The surface covered by the starting binder on the bacterial hydrogenase assembly protein HypC ran from the target's N-terminal segment, across its strands and a neighbouring loop, to a helix. It mixed aliphatic and aromatic side chains with polar groups available for hydrogen bonding. The binder was a nanobody of 118 residues.

Target sequence: MSSGVPGRIIDVAPDGLVATVDFFGVRRIVRLALVGQPVAPGDYVLHHVGYAIQRIPERDIAETLASYEEWLRAASDGDDEDLSAAITAGTASEP

Starting binder sequence: EVQLVESGGGVVQPGGSLRLSCAASGFTLSSNHMYWYRQAAGIERELIATILEDGSPQYVDSVKGRFTISRDNSENTMYLQMNSLRAEDTGLYYCARNKYPGSYEFYWGQGTLVTVSS

Structure prediction before any mutation:
């Protein structure tokens, strides 16, 4: 079972408590309290239930994104309306 | 083979304490981000605490100040000390690890049940 959604940090708030994260084109505000590592724009994080839970190591970014994208396509059965709704709901509720 | 085995769950009164254990095998626990999750009946699993490779702990607000994550590297075991327990802490508690660093897929233990009731 998937435990998170990978996304790219666009901007970090001045207080360092939240960031704007891009999840395959959908942007959400994400809490940083659980990441436990310094993060900056351009870094990738795993998101779960409103929190960044880990900074993704540089060497694992490409594999993680490609693997997640394949999972998304399989889960959508290729239906454009179902895929769009699934991405929107998944990124709205847990990101 | 990666395995995670939780233990230490039980029945406790509100205000009580429990210490959960997560025994790891097939990998070195201190070389990995580790997570504690819990799941109440009818609810999705909830992340509650993490411990980074360097031992740095992080907690969600609902448990901060009451729960303490730690580890014993010589025993390859992670712990969750739970104090000032409340009824809403009732649930099945799991430890977890990413399948590889940054992976959205996790290895999970089978869980240990914590019941807080008078």

All structures and outcomes described here were computed, and none was measured. Residues are numbered sequentially along each chain, without an antibody numbering scheme. Each round mutated the best binder so far, the incumbent, and was judged against it.

In the starting model, the binder's framework and CDR2 lay against target L34, G36, H48, Y51 and I53, while H33 in its CDR1 hydrogen-bonded to target Q54. CDR3 reached toward the target's N-terminus and helix.

Round 1 changed G to F at position 102, in CDR3, and the variant was predicted to be a far stronger binder. The glycine had made a backbone hydrogen bond to target Q54, whereas the phenylalanine lay against target Q54, I56, P57 and D60. Elsewhere, binder Y37 gained a hydrogen bond to target H48 and binder Y100 lost one to target T64. The ring probably helped by covering surface that glycine could not reach, and the variant became the incumbent.

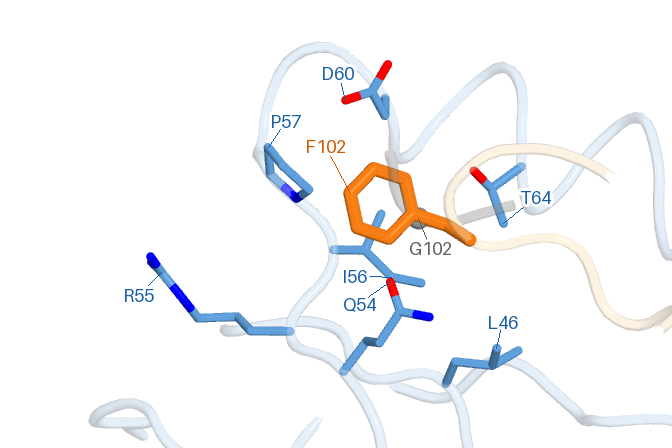
G to F at position 102 near target Q54, I56, P57 and D60, with the old side chain in gray, the new one in orange and target residues in blue. Only one of the repeated predictions is pictured each time, with dashes for its possible hydrogen bonds; only those that persist from model to model count as bonds in the text.

Round 2 combined F to Q at position 102 with Y to Q at position 104, after which predicted affinity was greatly reduced. In the incumbent, binder Y104 rested against target S3, G4, Y68 and W71, and binder F102 covered the patch around target P57. With both rings replaced by flexible amides, the binder could not be placed reliably. Lost aromatic packing was a likely cause, although the two mutations could not be assessed separately.

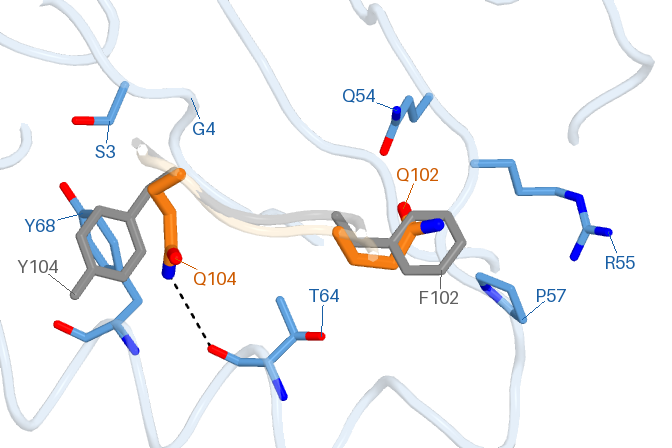
F to Q at position 102 and Y to Q at position 104, with target S3, G4, Q54, P57 and Y68.

Were the binder to carry F to Y at position 106, as in round 3, its affinity would be expected to fall sharply. This CDR3 phenylalanine had contacted target H48 and I53, and the variant gave no dependable model of the complex. Because tyrosine adds only a hydroxyl, the site appeared to lack room or a suitable partner for that polar group.

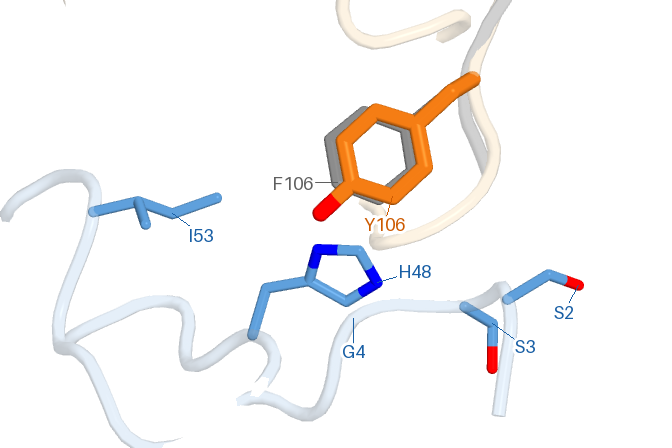
F to Y at position 106, overlaid on the incumbent's pose beside target S3, H48 and I53.

Round 4 made Y to F at position 104, giving a stronger predicted binder that became the incumbent. The phenylalanine kept the backbone-to-backbone hydrogen bond with target G4 and the packing against target G4, Y68 and W71, while exchanging contact with target S3 for S67. A ring without a hydroxyl may have been easier to bury beside the aromatic residues of the helix.

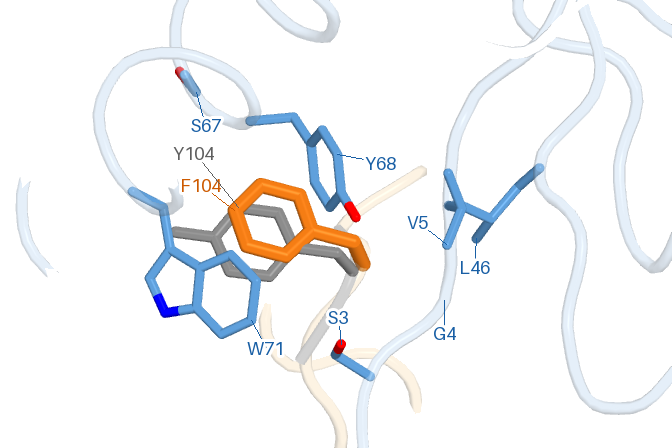
Y to F at position 104, with target G4, S67, Y68 and W71.

After S to I at position 103 and F to Y at position 106 in round 5, computed affinity was much lower. Binder S103 had only grazed target L46, whereas binder F106 lay against target S3, H48 and I53. The variant's position on the target was uncertain. Since the tyrosine had been very damaging alone, little could be learned about the isoleucine.

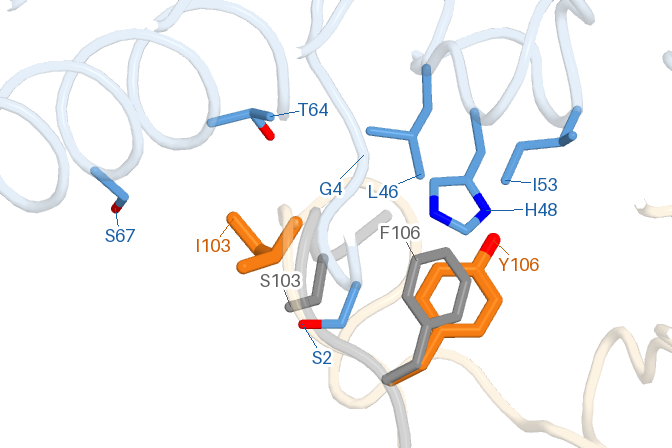
S to I at position 103 and F to Y at position 106, overlaid on the incumbent's pose near target L46, H48 and I53.

With L to F at position 52 in round 6, affinity was predicted to fall steeply. This CDR2 leucine had sat against target G36, and no trustworthy arrangement emerged for its replacement. Packing on a glycine brings a side chain close to the target's backbone, where a larger, rigid ring may not have fitted.

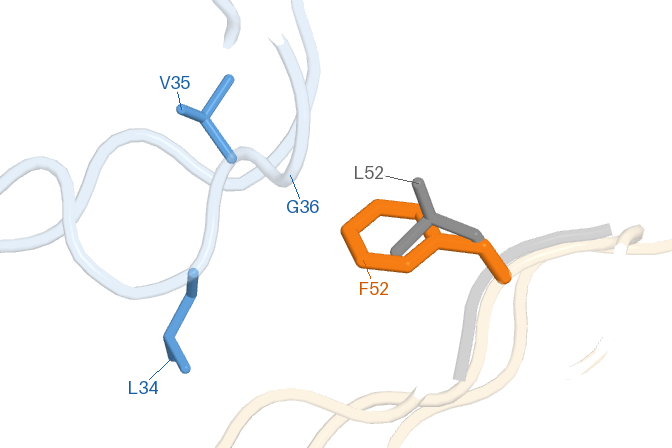
L to F at position 52, with target L34, V35 and G36.

Round 7 changed N to L at position 98, in CDR3, and produced a weaker predicted binder. The asparagine had made only glancing contact with target L46 and Q54, and the leucine packed against both. Binder L47 also gained contact with target Y51, and binder E105 with target W71. These added contacts did not explain the decline, and the incumbent stood.

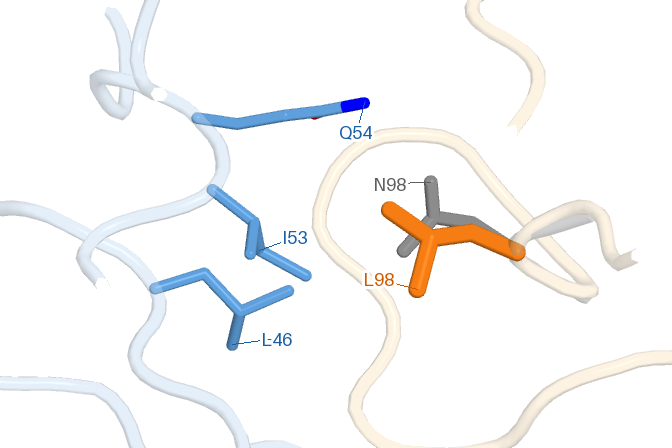
N to L at position 98, with target L46, I53 and Q54.

After Q to A at position 58 in round 8, modelled affinity was greatly reduced. The CDR2 glutamine had lain across target L34 and G36, and the alanine variant had no well-defined placement. A methyl group was probably too short to cover this loop, which suggested that even a polar side chain could matter for its packing.

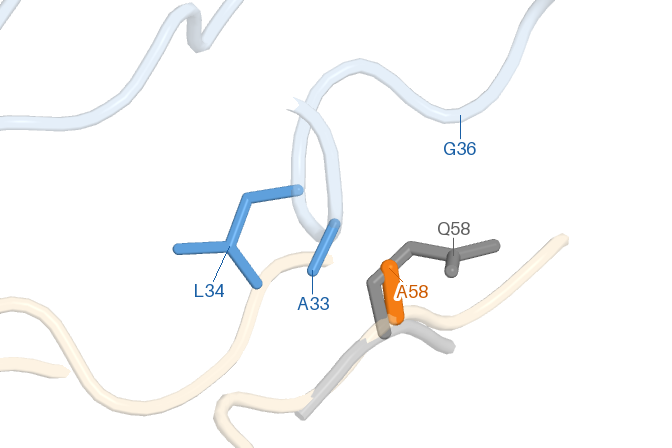
Q to A at position 58, with target A33, L34 and G36.

If the binder carried F to Q at position 106, the mutation of round 9, its affinity was expected to drop a long way. The ring that had met target S3, H48 and I53 gave way to an amide, and the complex could not be modelled with confidence. Together with the tyrosine result, this pointed to a preference for a nonpolar ring.

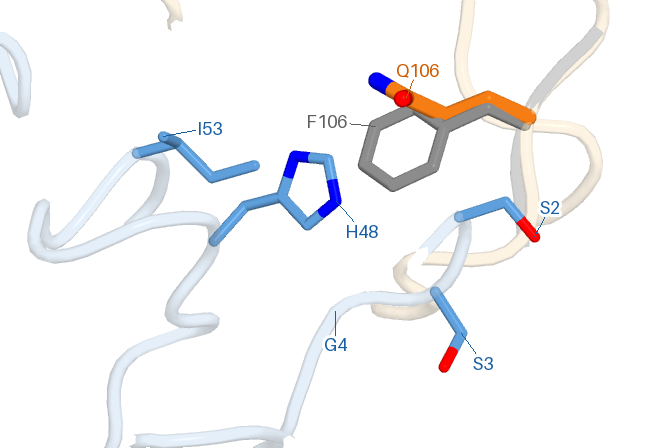
F to Q at position 106, overlaid on the incumbent's pose beside target S3, H48 and I53.

Round 10 paired H to D at position 33 with Q to A at position 58, yielding a far weaker predicted binder. Binder H33 had packed against target Q54 and hydrogen-bonded to it and to the backbone of target I53. A shorter, negatively charged aspartate might not preserve those bonds, but there was no reliable structure to inspect, and the alanine alone had already caused a large loss.

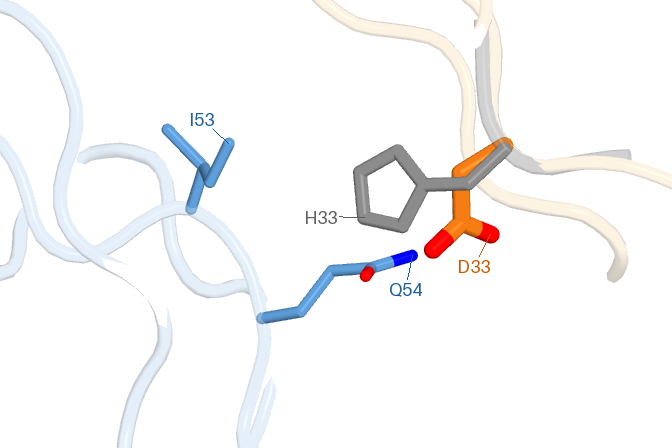
H to D at position 33, overlaid on the incumbent's pose beside target I53 and Q54.

Round 11 made Q to A at position 58 together with Y to G at position 100, and predicted affinity was much reduced. Binder Y100 had no persistent target contact in this incumbent, and the variant's binding mode was unresolved. Glycine may have loosened CDR3, but removing the glutamine from target L34 and G36 could have accounted for the result by itself.

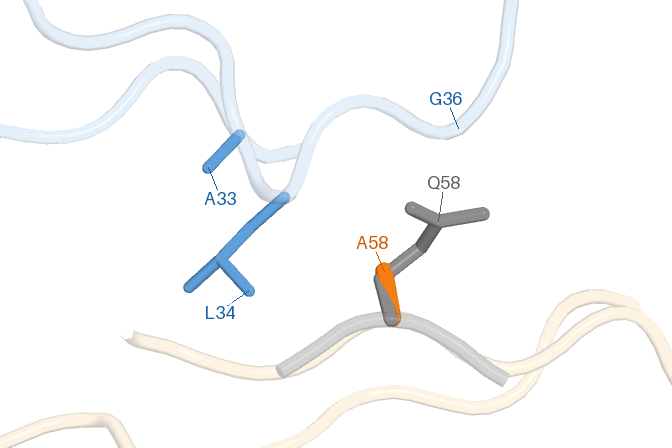
Q to A at position 58, beside target A33, L34 and G36.

With N to D at position 98 and F to R at position 106 in round 12, affinity was computed to fall heavily. The mutations put charges at positions that had faced target L46 and I53, and no credible complex resulted. Stripping water from charged groups beside these nonpolar residues was plausibly costly, as was losing the ring, but neither mutation was tested alone.

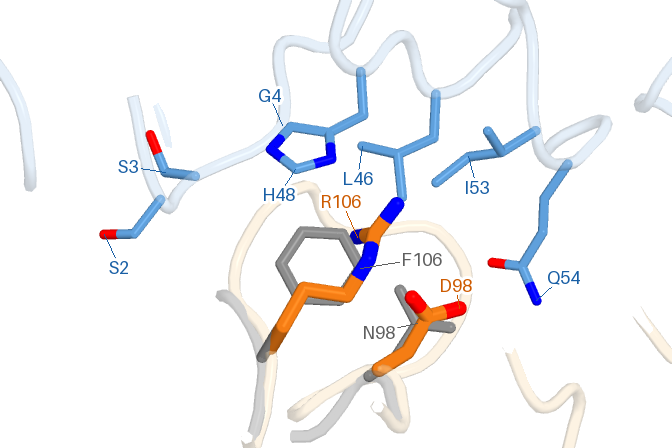
N to D at position 98 and F to R at position 106, overlaid on the incumbent's pose near target L46, H48, I53 and Q54.

Round 13 introduced S to F at position 103, making a weaker binder in the prediction. The serine had brushed target L46, whereas the new ring lay on target Q54, I56, P57 and D60, the patch binder F102 had taken up in round 1. Binder F102 left target Q54 and reached target S67, while binder H33 lost its hydrogen bond to target Q54 and binder T50 its contact with target L34. The adjacent rings seemed to compete for one site.

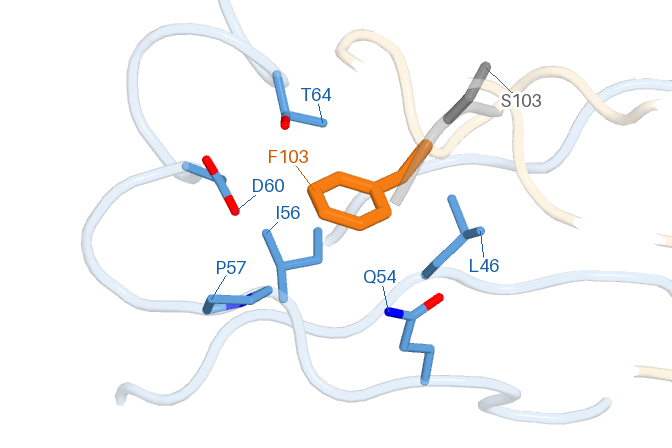
S to F at position 103, with target Q54, I56, P57 and D60.

After F to L at position 104 in round 14, expected affinity was far lower. The phenylalanine had fitted against target G4, S67, Y68 and W71, and the leucine variant could not be positioned with any certainty. Hydrophobicity alone was apparently insufficient, perhaps because a branched side chain lacks the broad, flat face of a ring.

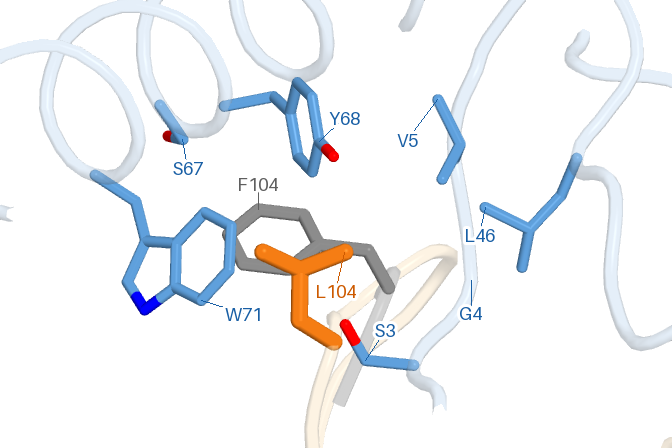
F to L at position 104, with target G4, S67, Y68 and W71.

Were the binder to carry both N to F at position 98 and E to L at position 105, as in round 15, its affinity would be predicted to rise. Both original residues had been only marginally in contact with the target. Binder F98 now packed against target G4, L46 and I53, and binder L105 against target S3 and W71. Binder Y100 gained packing on target L46 and T64 and a hydrogen bond to the latter, although binder F102 withdrew from target Q54 and P57 and binder F104 lost its packing on target G4. Fuller coverage of nonpolar surface probably outweighed these losses. The credit belonged to the pair, and both mutations entered the incumbent.

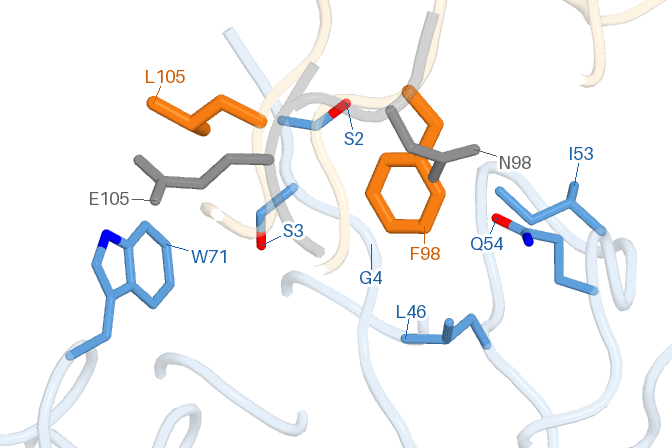
N to F at position 98 and E to L at position 105, with target S3, G4, L46, I53 and W71.

Round 16 changed F to R at position 104, and the result was a far weaker predicted binder. The ring had by then been lodged among target L46, T64, S67, Y68 and W71. No convincing placement was found for the arginine variant, whose charge presumably suited this largely nonpolar site poorly.

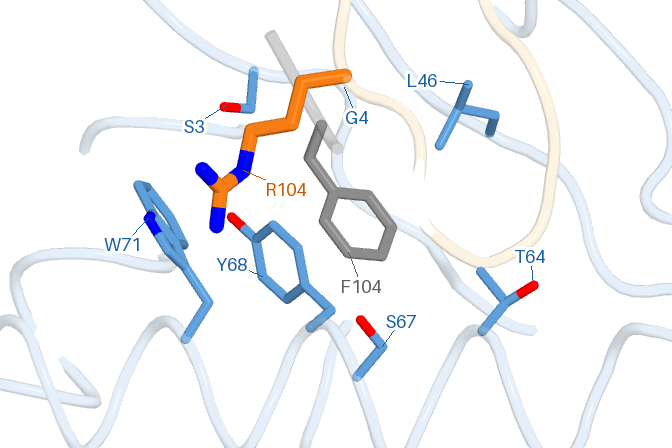
F to R at position 104, with target L46, T64, S67, Y68 and W71.

Following F to L at position 98 and F to Y at position 106 in round 17, computed affinity was sharply reduced. The leucine only skimmed target L46, I53 and Q54, and the tyrosine kept target H48 but exchanged target I53 for S3. Binder Y100 lost its packing on target L46 and its hydrogen bond to target T64, and binder Q58 lost contact with target G36. Both mutations thus appeared to loosen the packing on the target's strands, though their shares were unknown.

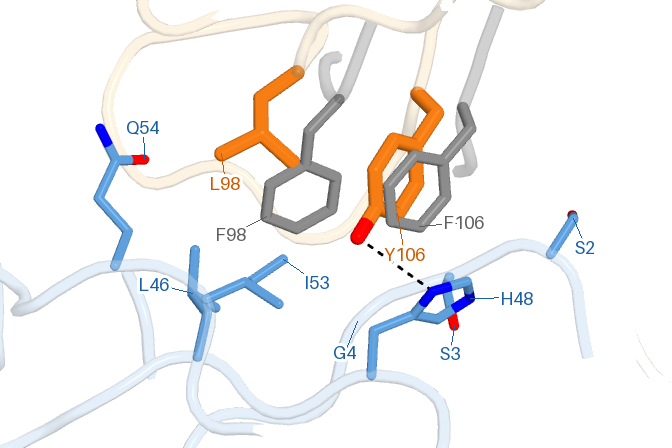
F to L at position 98 and F to Y at position 106, with target S3, L46, H48, I53 and Q54.

With F to Y at position 104 in round 18, affinity was expected to fall substantially. The restored tyrosine kept the backbone hydrogen bond to target G4 and contact with target S67, Y68 and W71, but packed on target G4 in place of L46 and T64. Binder T50, F98 and Y100 lost contact with target L34, G4 and L46, respectively. In agreement with round 4, the hydroxyl seemed to hinder the seating of the ring.

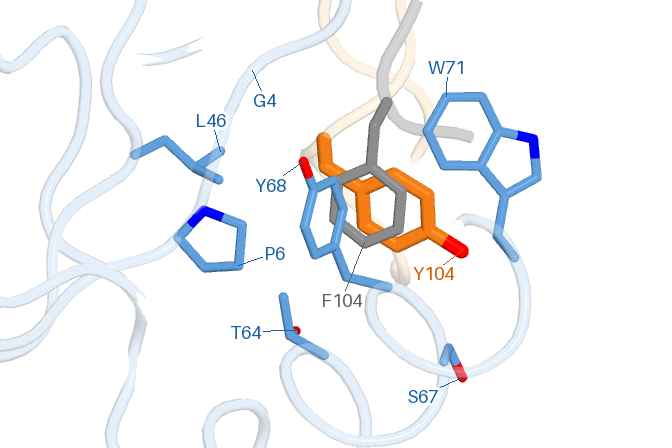
F to Y at position 104, with target G4, L46, T64, S67, Y68 and W71.

Round 19 combined T to H at position 50 with F to S at position 106, giving a much weaker predicted binder. Binder T50, in CDR2, had touched target L34, and binder F106 had covered target H48 and I53. The modelled complex was too uncertain to interpret. Serine probably could not replace the ring's packing, and the histidine's own effect remained unknown.

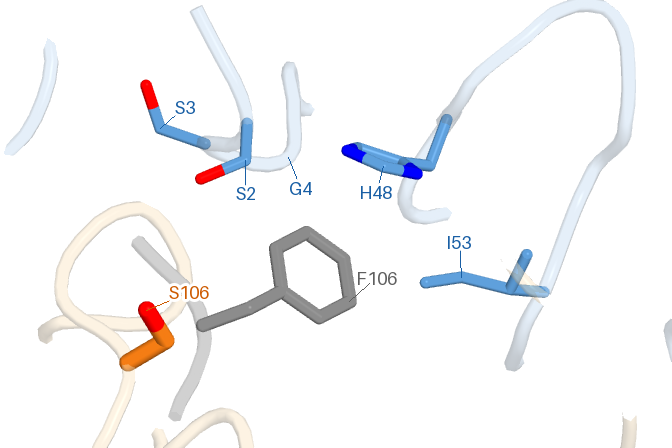
F to S at position 106, with target S3, G4, H48 and I53.

The best design overall was the incumbent from round 15, carrying N to F at position 98, G to F at position 102, Y to F at position 104 and E to L at position 105. It was predicted to bind far more strongly than the starting nanobody, with moderate confidence in the modelled interface.

Final binder sequence: EVQLVESGGGVVQPGGSLRLSCAASGFTLSSNHMYWYRQAAGIERELIATILEDGSPQYVDSVKGRFTISRDNSENTMYLQMNSLRAEDTGLYYCARFKYPFSFLFYWGQGTLVTVSS

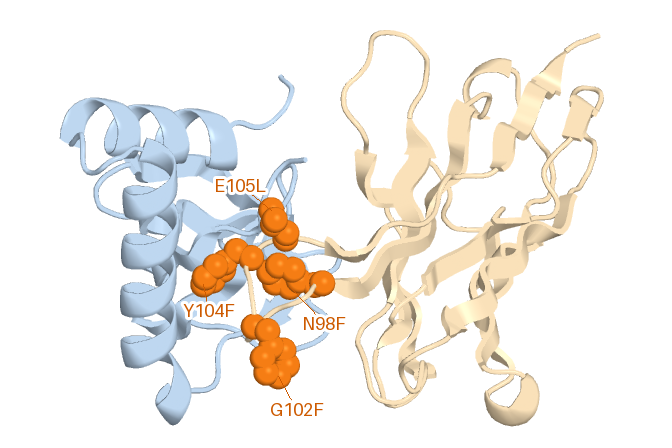
The whole final complex, with the target in pale blue, the binder in pale orange and side chains that differ from the start as orange spheres.

Taken together, the predictions favored a binder that presented nonpolar rings from CDR3 to the target's strands and helix. The clearest preferences were for phenylalanine at position 104, against target L46, Y68 and W71 with its backbone bonded to target G4, and at position 106, against target H48 and I53. Every alternative tried at either position fared worse, alone or in combination, including tyrosine. Phenylalanine at position 98 and leucine at position 105 were favored as a pair. Phenylalanine at position 102 brought a large predicted gain when introduced, although it was no longer among the steady contacts of the final model.

Around this core, the predictions favored keeping binder L52 and Q58 on the loop containing target L34 and G36. Binder H33 stayed against target Q54 but was never mutated alone, and the framework contacts, including hydrogen bonds from binder Y35 and Y37 to target I53 and H48, went untested. The changes to avoid were polar, charged or non-aromatic side chains at positions 104 and 106, a bulky ring at position 52 or 103, truncation at position 58, and leucine at position 98.